# Tuning an antibody against the ubiquitin-like domain of rice TAF1

The target is the ubiquitin-like domain of transcription initiation factor TFIID subunit 1 (TAF1) from japonica rice.

Target sequence: MTAIVMTLGGKGVKFLVNAEETPLSVKSKASKKLEFKPSEKIKLFCSGKELQDDISLAMQNVRPNSILHVVRTEIHL

The binder is an antibody Fv with this starting sequence: VH: DVKLQESGGGLVQPGGSLKLSCAASGFTFSDYSMSWVRQTPEKRLEWVAYIAAKDGFIYYPDTVKGRFTISRDNAKNTLYLQMNSLKEDTAMYYCARDNKYSDDYYIMDVWGAGTTVTVSS VL: DIQMTQSPSSLSASLGGKVTITCKASQDISNYLAWYQHKPGKGPRLLIHYASKLQPGIPSRFSGSGSGRDYSFSISNLEPEDIATYYCLQNYYSRTFGGGTKLEIK

The predicted pose of the binder on its target:
Amino acid sequence: MTAIVMTLGGKGVKFLVNAEETPLSVKSKASKKLEFKPSEKIKLFCSGKELQDDISLAMQNVRPNSILHVVRTEIHL
Amino acid sequence: DVKLQESGGGLVQPGGSLKLSCAASGFTFSDYSMSWVRQTPEKRLEWVAYIAAKDGFIYYPDTVKGRFTISRDNAKNTLYLQMNSLKEDTAMYYCARDNKYSDDYYIMDVWGAGTTVTVSS
Amino acid sequence: DIQMTQSPSSLSASLGGKVTITCKASQDISNYLAWYQHKPGKGPRLLIHYASKLQPGIPSRFSGSGSGRDYSFSISNLEPEDIATYYCLQNYYSRTFGGGTKLEIK
Repeated sequence: MTAIVMTLGGKGVKFLVNAEETPLSVKSKASKKLEFKPSEKIKLFCSGKELQDDISLAMQNVRPNSILHVVRTEIHL
Repeated sequence: DVKLQESGGGLVQPGGSLKLSCAASGFTFSDYSMSWVRQTPEKRLEWVAYIAAKDGFIYYPDTVKGRFTISRDNAKNTLYLQMNSLKEDTAMYYCARDNKYSDDYYIMDVWGAGTTVTVSS
Repeated sequence: DIQMTQSPSSLSASLGGKVTITCKASQDISNYLAWYQHKPGKGPRLLIHYASKLQPGIPSRFSGSGSGRDYSFSISNLEPEDIATYYCLQNYYSRTFGGGTKLEIK
């Protein structure tokens, strides 16, 4: 139930997640821990695929110790 | 001793293609994300490609997206950059070791000496 | 993208002197700022990360400071081997380099 969140800047952060959480909840935790501004929008990727905000982590094959990449929306196009 | 060595640069016509290689030694290559950075003739540095160590995540800026492909062969300790549809891409191309996914917050700590790509009619 | 404005673009200084180079980010980058030294024929060399932390093996005459959007890099007691071009890099989100500063010693 640990996820590793990586930025493009190379910073990795471990924190606890529930398998039933959504990516939206994880984005909020990651933004707070990585000190992103509240107005910034981000995307999460796991195994090269963008995670959908309204589907649980478990249903999108996020497992213990999965690496989640954080990308700001304006950089991803 | 950590070492990166780029190769495969050269002179190419507009619209042409080149494949760059970067040989890595002195560290566990498969543990590290890797980047390509280029220096333009105006001496500006631009980050142009990134590949994560393990999970298939790849990033390109818009200037090269759809034209450049980064890849790696962990068995050969080699990073690649396939460059297609070359246009305003004349630069010195550097291979750089990015950091591990862990708690490290600096980025490219080891760079090669670079290989030159010249796009000229 | 986060824009990095590096100043000056070039400068000239005497041996044993001190120089200061600045970088201003278009937004707060929370000290995710690195400084690189680049000499012709070699790859860039990481000097400082996280605004102020020296890399192992880098002499203490190199220093960095700043916060928020405004960052500075200084070299004290200039030596001939310090002739190079210096770049800042933000790594808060993505990676964006400053325009570089060419240092000459007169």

The site on the target is mostly strands and loops. The strands offer hydrophobic side chains, including I4, M6, I42, F45, I67, V70 and V71, alongside H69 and R72. Around them lie a glycine-rich loop from T7 to G12, the stretch from L34 to K37, and the tail from E74 to L77.

Binder residues are marked HC for heavy chain or LC for light chain, and are numbered sequentially along each chain. Every structure and binding outcome here is a computational prediction rather than a measurement. Each mutant is compared with the working design, the best one so far.

## 1. LC Y32D

The interaction made by the LC Y32D mutant is predicted to keep roughly the strength of the starting design. In CDR-L1, the tyrosine rests against target K11, while the shorter aspartate only grazes target R72. HC Y59 also loses touch with target L8. The ring seems dispensable in this pose, but removing it gains nothing, so the tyrosine stays.

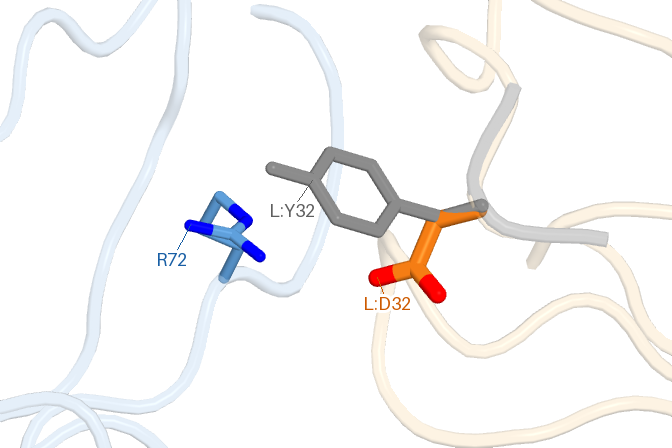
LC Y32D near target R72, with the old binder overlaid on the new pose, the old side chain in gray, the new in orange and the target in blue. Only one of the repeated predictions is pictured each time, with dashes for its possible hydrogen bonds; the text goes by what most predictions agree on, which may be fewer bonds.

## 2. HC D55Y + LC Q27K + LC S94Y

It seems from the prediction that HC D55Y + LC Q27K + LC S94Y binds less strongly than the working design. HC D55, in CDR-H2, lies against target I67 and H69, hydrogen bonds to H69 and pairs backbones with target G48. LC Q27 hydrogen bonds to target R72, and LC S94 brushes the glycine-rich loop.

The mutant has no reliable pose. Losing the aspartate or putting a lysine near an arginine could hurt, but the swaps cannot be separated.

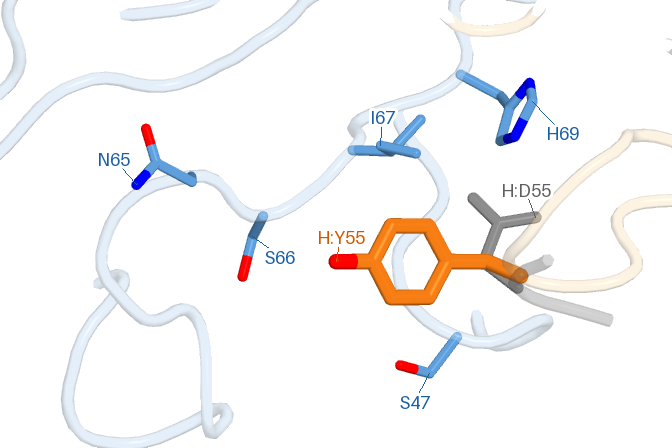
HC D55Y overlaid on the earlier pose, near target S47, I67 and H69.

## 3. HC Y101R

Predicted affinity for the HC Y101R mutant goes down. This CDR-H3 tyrosine covers target I4 and M6, a hydrophobic patch of strand. Where the arginine would sit is uncertain, but a flexible, charged side chain is probably a poorer partner for that surface than a flat ring.

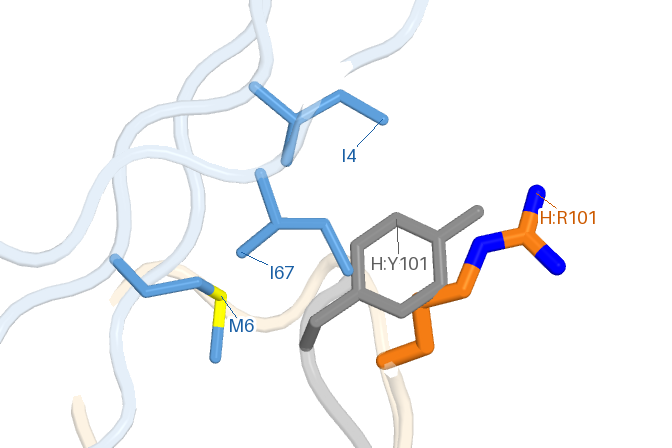
HC Y101R overlaid on the earlier pose, with target I4, M6 and I67.

## 4. HC F57Y

HC F57Y vs. the working design: predicted weaker. The CDR-H2 phenylalanine nestles among target L8, F45, H69 and V71. Tyrosine adds only a hydroxyl, yet the mutant cannot be placed with confidence. A likely reading is that this largely nonpolar spot has no room or hydrogen-bond partner for the extra group.

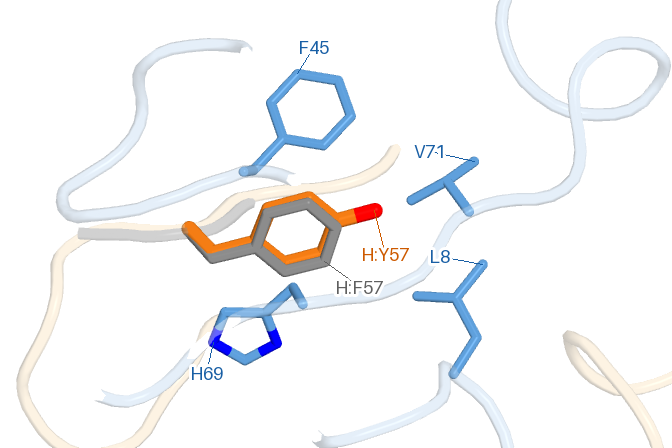
HC F57Y overlaid on the earlier pose, among target L8, F45, H69 and V71.

## 5. HC A52S + HC D103S + HC Y106R

The modelled interaction made by HC A52S + HC D103S + HC Y106R gains strength over the working design. HC position 52 skims target H69 before and after. In CDR-H3, HC S103 lightly touches target G10, where the aspartate has no lasting contact, and HC position 106 moves its faint contact from target G9 to G10.

Such slight contacts do not explain the gain, though a more positive or differently shaped CDR-H3 might. All three swaps enter the working design.

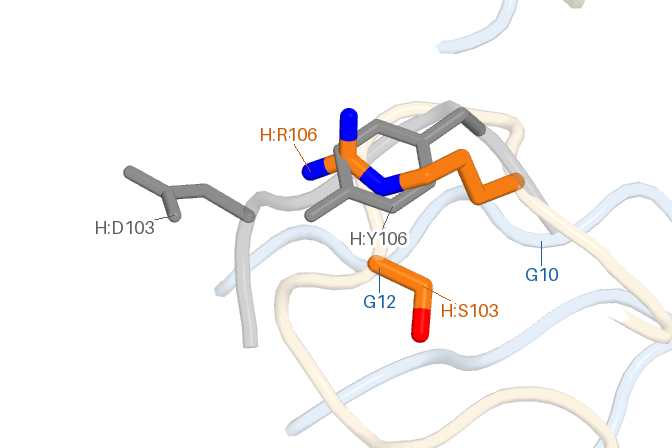
HC Y106R and HC D103S beside target G10 and G12.

## 6. HC S103T + LC Y93L + LC R95Y

The prediction suggests that HC S103T + LC Y93L + LC R95Y binds less strongly than the working design. In CDR-L3, LC Y93 lies against target R72 and T73, whereas the leucine meets target T7, F36 and R72. LC R95Y trades a hydrogen bond to the target L8 backbone for packing against target G9. HC T103 only grazes target M6.

The lost hydrogen bond may outweigh the new packing, but no single swap can be blamed. The working design is unchanged.

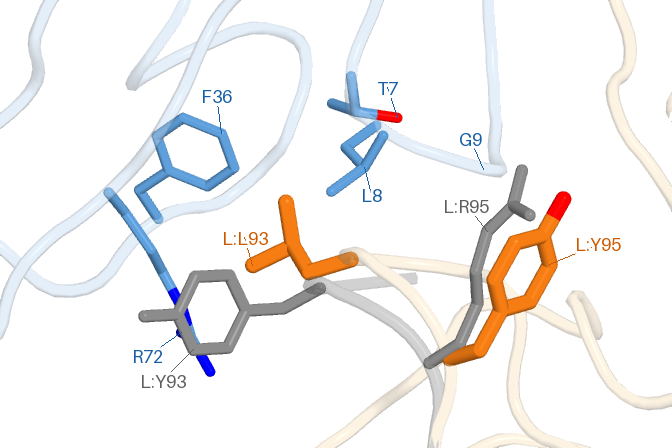
LC Y93L and LC R95Y with target T7, L8, G9, F36 and R72, the old binder overlaid on the new pose.

## 7. HC Y59T + HC Y101L + HC Y105H

Predicted affinity for HC Y59T + HC Y101L + HC Y105H drops sharply. In the working design, HC Y59 contacts target L8 and V71, HC Y101 spreads over target I4, M6, G12 and K14, and HC Y105 brushes the glycine-rich loop. Every replacement is smaller, so lost packing is a plausible cause, although there is no dependable pose to confirm it.

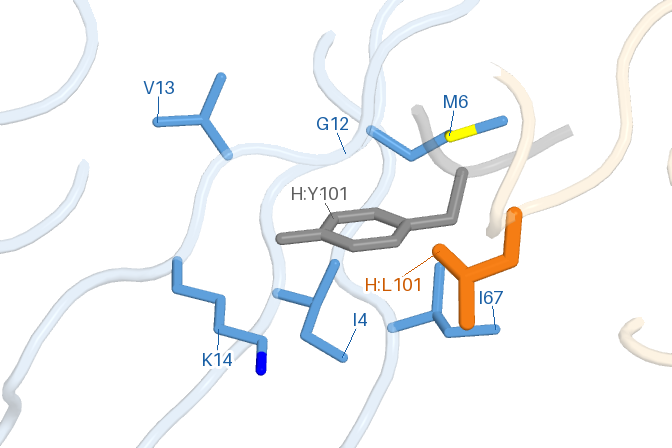
HC Y101L with target I4, M6, G12 and K14.

## 8. LC Y92N + LC Y93L + LC R95Y

LC Y92N + LC Y93L + LC R95Y vs. the working design: predicted stronger. LC N92 gives up the tyrosine's contacts with target E40, keeps the backbone hydrogen bond to target R72 and also bonds to R72 through its side chain. LC L93 settles among target T7, F36, I42, V70 and V71 and pairs backbones with R72. LC Y95 lies on target L8 and G9, bonding to the backbone of G9 instead of L8. The heavy chain adjusts too, with HC D55 trading its bond to target G48 for contact with target I67.

Two of these swaps also appear in mutant 6, so the difference lies in adding LC Y92N, omitting HC S103T, or both. Perhaps the smaller neighbor lets the leucine seat more deeply. All three swaps are carried forward.

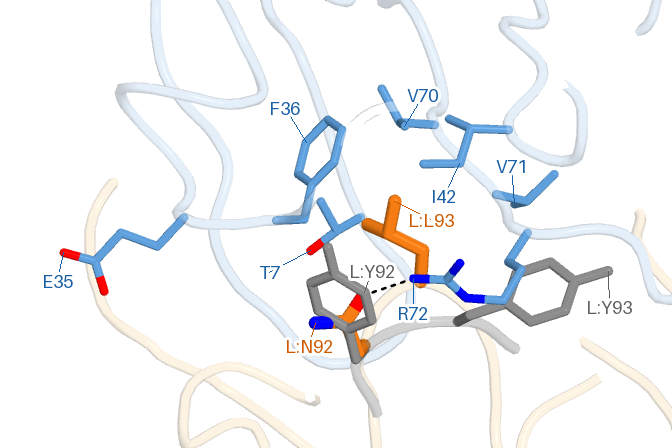
LC Y93L and LC Y92N with target T7, F36, I42, V70 and R72, the old binder overlaid on the new pose.

## 9. HC G56L + HC Y105L + LC D28W

The interaction made by HC G56L + HC Y105L + LC D28W is predicted to lose a great deal of strength against the working design. HC Y105 now rests on target G10, while HC G56 and LC D28 just reach target G48 and K37, respectively. No trustworthy pose emerges for the mutant. Replacing glycine might strain CDR-H2, and added bulk might crowd the rim, but the contacts do not settle it.

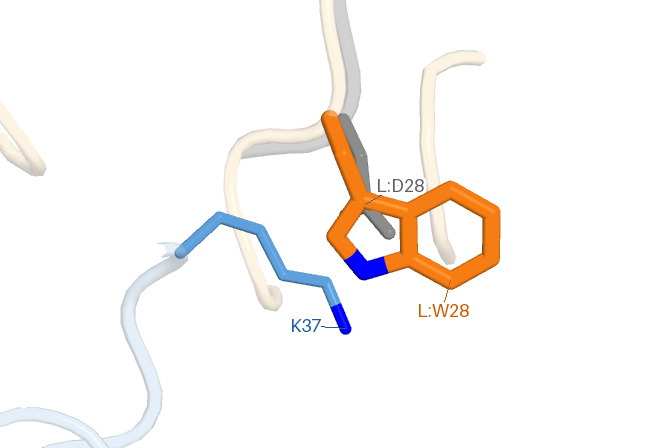
LC D28W overlaid on the earlier pose, near target K37.

## 10. HC D55E + HC Y105G + LC Y32S

It seems that HC D55E + HC Y105G + LC Y32S, as modelled, binds far less strongly than the working design. The longer HC E55 still lies on target I67 and H69 and pairs backbones with target G48, but loses the hydrogen bond to H69. HC G105 has no ring to lay on target G10. LC S32 gives up the packing and hydrogen bond that the tyrosine now makes with target L34.

New contacts from HC N99 and LC N91 to the glycine-rich loop apparently cannot offset losses spread across the interface.

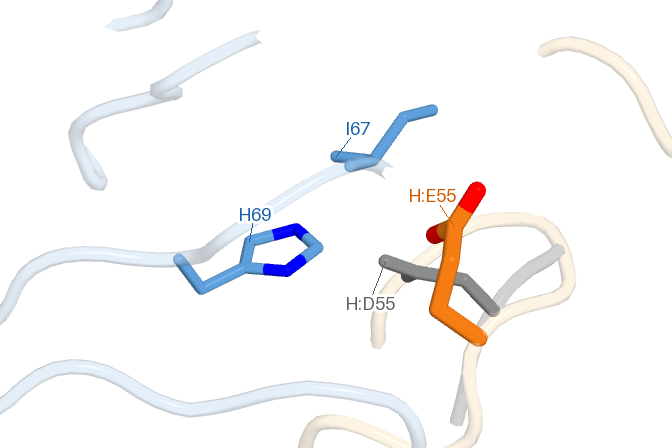
HC D55E beside target I67 and H69.

## 11. HC D55P + HC F57Y + LC Y32F

Predicted affinity for HC D55P + HC F57Y + LC Y32F falls steeply. With the pose uncertain, only chemistry offers a guide. Proline cannot reproduce the aspartate's hydrogen bond to target H69, and phenylalanine lacks the hydroxyl to bond to the target L34 backbone. HC F57Y, unfavorable alone in mutant 4, again brings a polar group to the patch around target F45 and V71. Any of these may contribute.

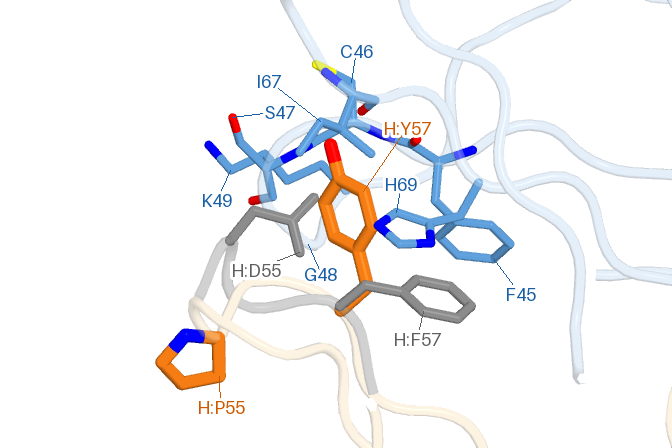
HC F57Y and HC D55P overlaid on the earlier pose, with target F45, G48, I67 and H69.

## 12. HC Y50F + HC S103A + LC L93D

HC Y50F + HC S103A + LC L93D vs. the working design: predicted much weaker. LC D93 forms a salt bridge with target R72 but abandons the leucine's hydrophobic cluster and backbone pairing. HC F50 loses the tyrosine's contact with target L8, and HC position 103 stays marginal. The pose shifts, bringing other HC aromatics onto L8. The salt bridge looks like a poor exchange for a well-packed leucine, though that swap is not tested alone.

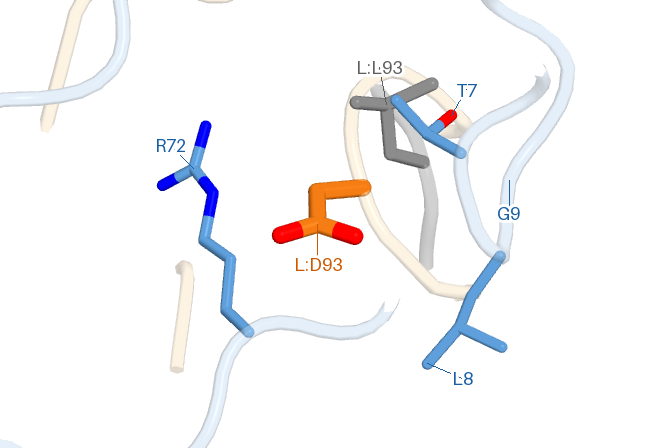
LC L93D with target T7, L8, G9 and R72, the old binder overlaid on the new pose.

## 13. HC N99M

The computed interaction made by the HC N99M mutant loses much of the working design's strength. This CDR-H3 asparagine hydrogen bonds to the target T7 backbone and sits against target G9. Methionine finds no stable contact, and the binder shifts, with HC Y50 leaving target L8 and HC D55 no longer packing against target I67 and H69. A glycine-rich loop offers mostly backbone, which likely suits a short amide better than a long, nonpolar chain.

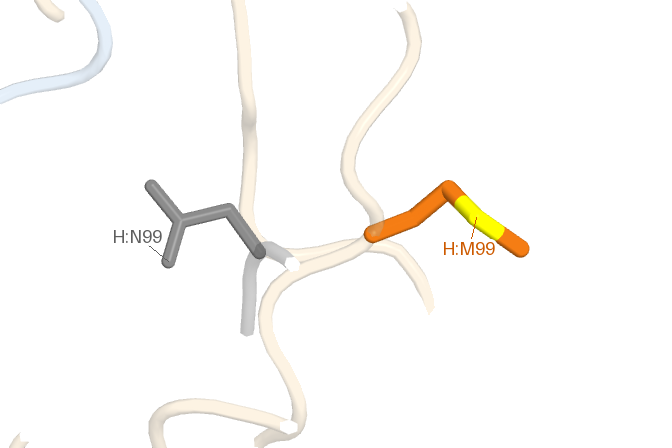
HC N99M, with the old binder overlaid on the new pose and no target residue close enough to draw.

## 14. HC R106Y

The HC R106Y mutant is expected to bind far less strongly than the working design. The arginine pairs backbones with target G10, while the tyrosine version has no reliable pose. This reverses one swap from mutant 5 and shows that the arginine matters in the present design. The contact does not explain why, since tyrosine has the same backbone atoms. Charge or loop shape may be responsible.

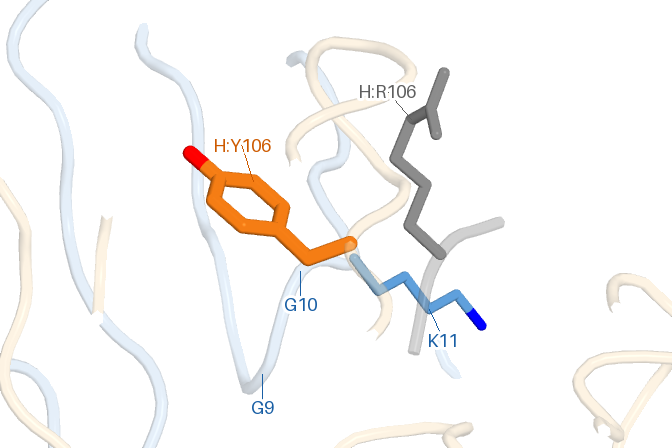
HC R106Y near target G9, G10 and K11.

## 15. HC Y59L

Predicted affinity for the HC Y59L mutant goes up. The CDR-H2 tyrosine touches target F45, V71 and T73, whereas leucine fits among target L8, V71 and I75. A branched aliphatic side chain may simply mesh better with those neighbors.

Elsewhere, LC N91 gains a hydrogen bond to the target L8 backbone and HC N99 meets target G10. HC D55 leaves target I67, and HC R106 loses its backbone bond to G10, which suggests that this bond is not the arginine's main contribution. The swap is kept.

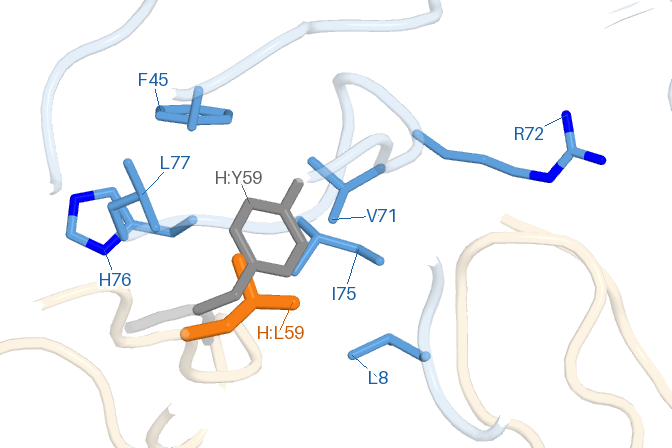
HC Y59L among target L8, F45, V71 and I75.

## 16. HC F57V + HC I58M + LC D28W

HC F57V + HC I58M + LC D28W vs. the working design: predicted far weaker. HC F57 covers target F45, H69 and V71, while HC I58 and LC D28 only skim target L77 and K37, respectively. The mutant's placement is uncertain. Valine is probably too small to stand in for the ring, but LC D28W also appears in mutant 9 and could share the blame.

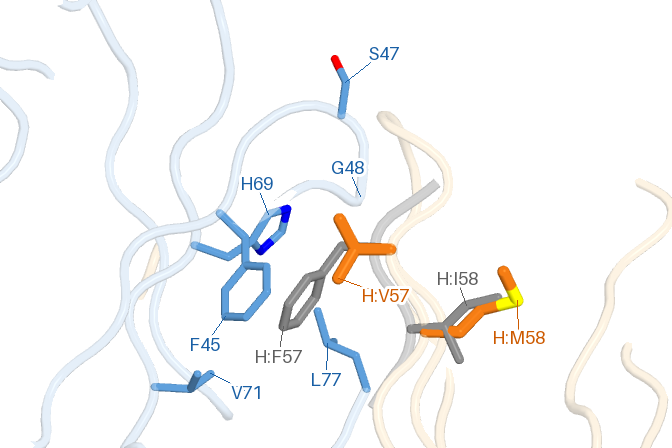
HC F57V and HC I58M overlaid on the earlier pose, with target F45, H69, V71 and L77.

## The final design

The best design is mutant 15, predicted to bind far more strongly than the start. It carries HC A52S + HC Y59L + HC D103S + HC Y106R + LC Y92N + LC Y93L + LC R95Y.

Final sequence: VH: DVKLQESGGGLVQPGGSLKLSCAASGFTFSDYSMSWVRQTPEKRLEWVAYISAKDGFILYPDTVKGRFTISRDNAKNTLYLQMNSLKEDTAMYYCARDNKYSSDYRIMDVWGAGTTVTVSS VL: DIQMTQSPSSLSASLGGKVTITCKASQDISNYLAWYQHKPGKGPRLLIHYASKLQPGIPSRFSGSGSGRDYSFSISNLEPEDIATYYCLQNNLSYTFGGGTKLEIK

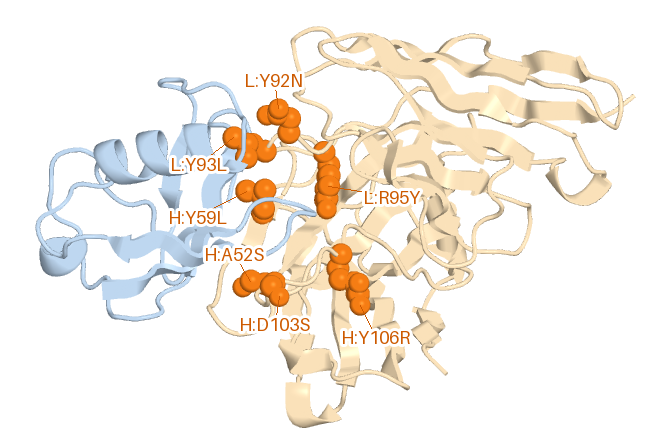
The final complex, with the target in pale blue, the binder in pale orange and the side chains that differ from the start as orange spheres.

## What this target wants from a binder

On the target's hydrophobic surfaces, the predictions favor closely fitted side chains: phenylalanine at HC 57 against target F45, H69 and V71, leucine at HC 59 between target L8, V71 and I75, and tyrosine at HC 101 over target M6. Leucine at LC 93 fills the cluster around target F36, I42 and V70, and is favored in combination with LC N92 and LC Y95.

Where the target exposes backbone or polar groups, they favor hydrogen-bond partners. HC N99, LC N91 and LC Y95 hold the glycine-rich loop, while HC D55, LC N92 and LC Y32 bond to target H69, R72 and L34, respectively. Arginine is preferred over tyrosine at HC 106 despite making little direct contact.

The single swaps argue against a hydroxyl at HC 57, arginine at HC 101 and methionine at HC 99. With less certainty, the combined swaps argue against replacing HC D55, shrinking HC F57 or HC Y105, putting a charge at LC 93, or placing tryptophan at LC 28.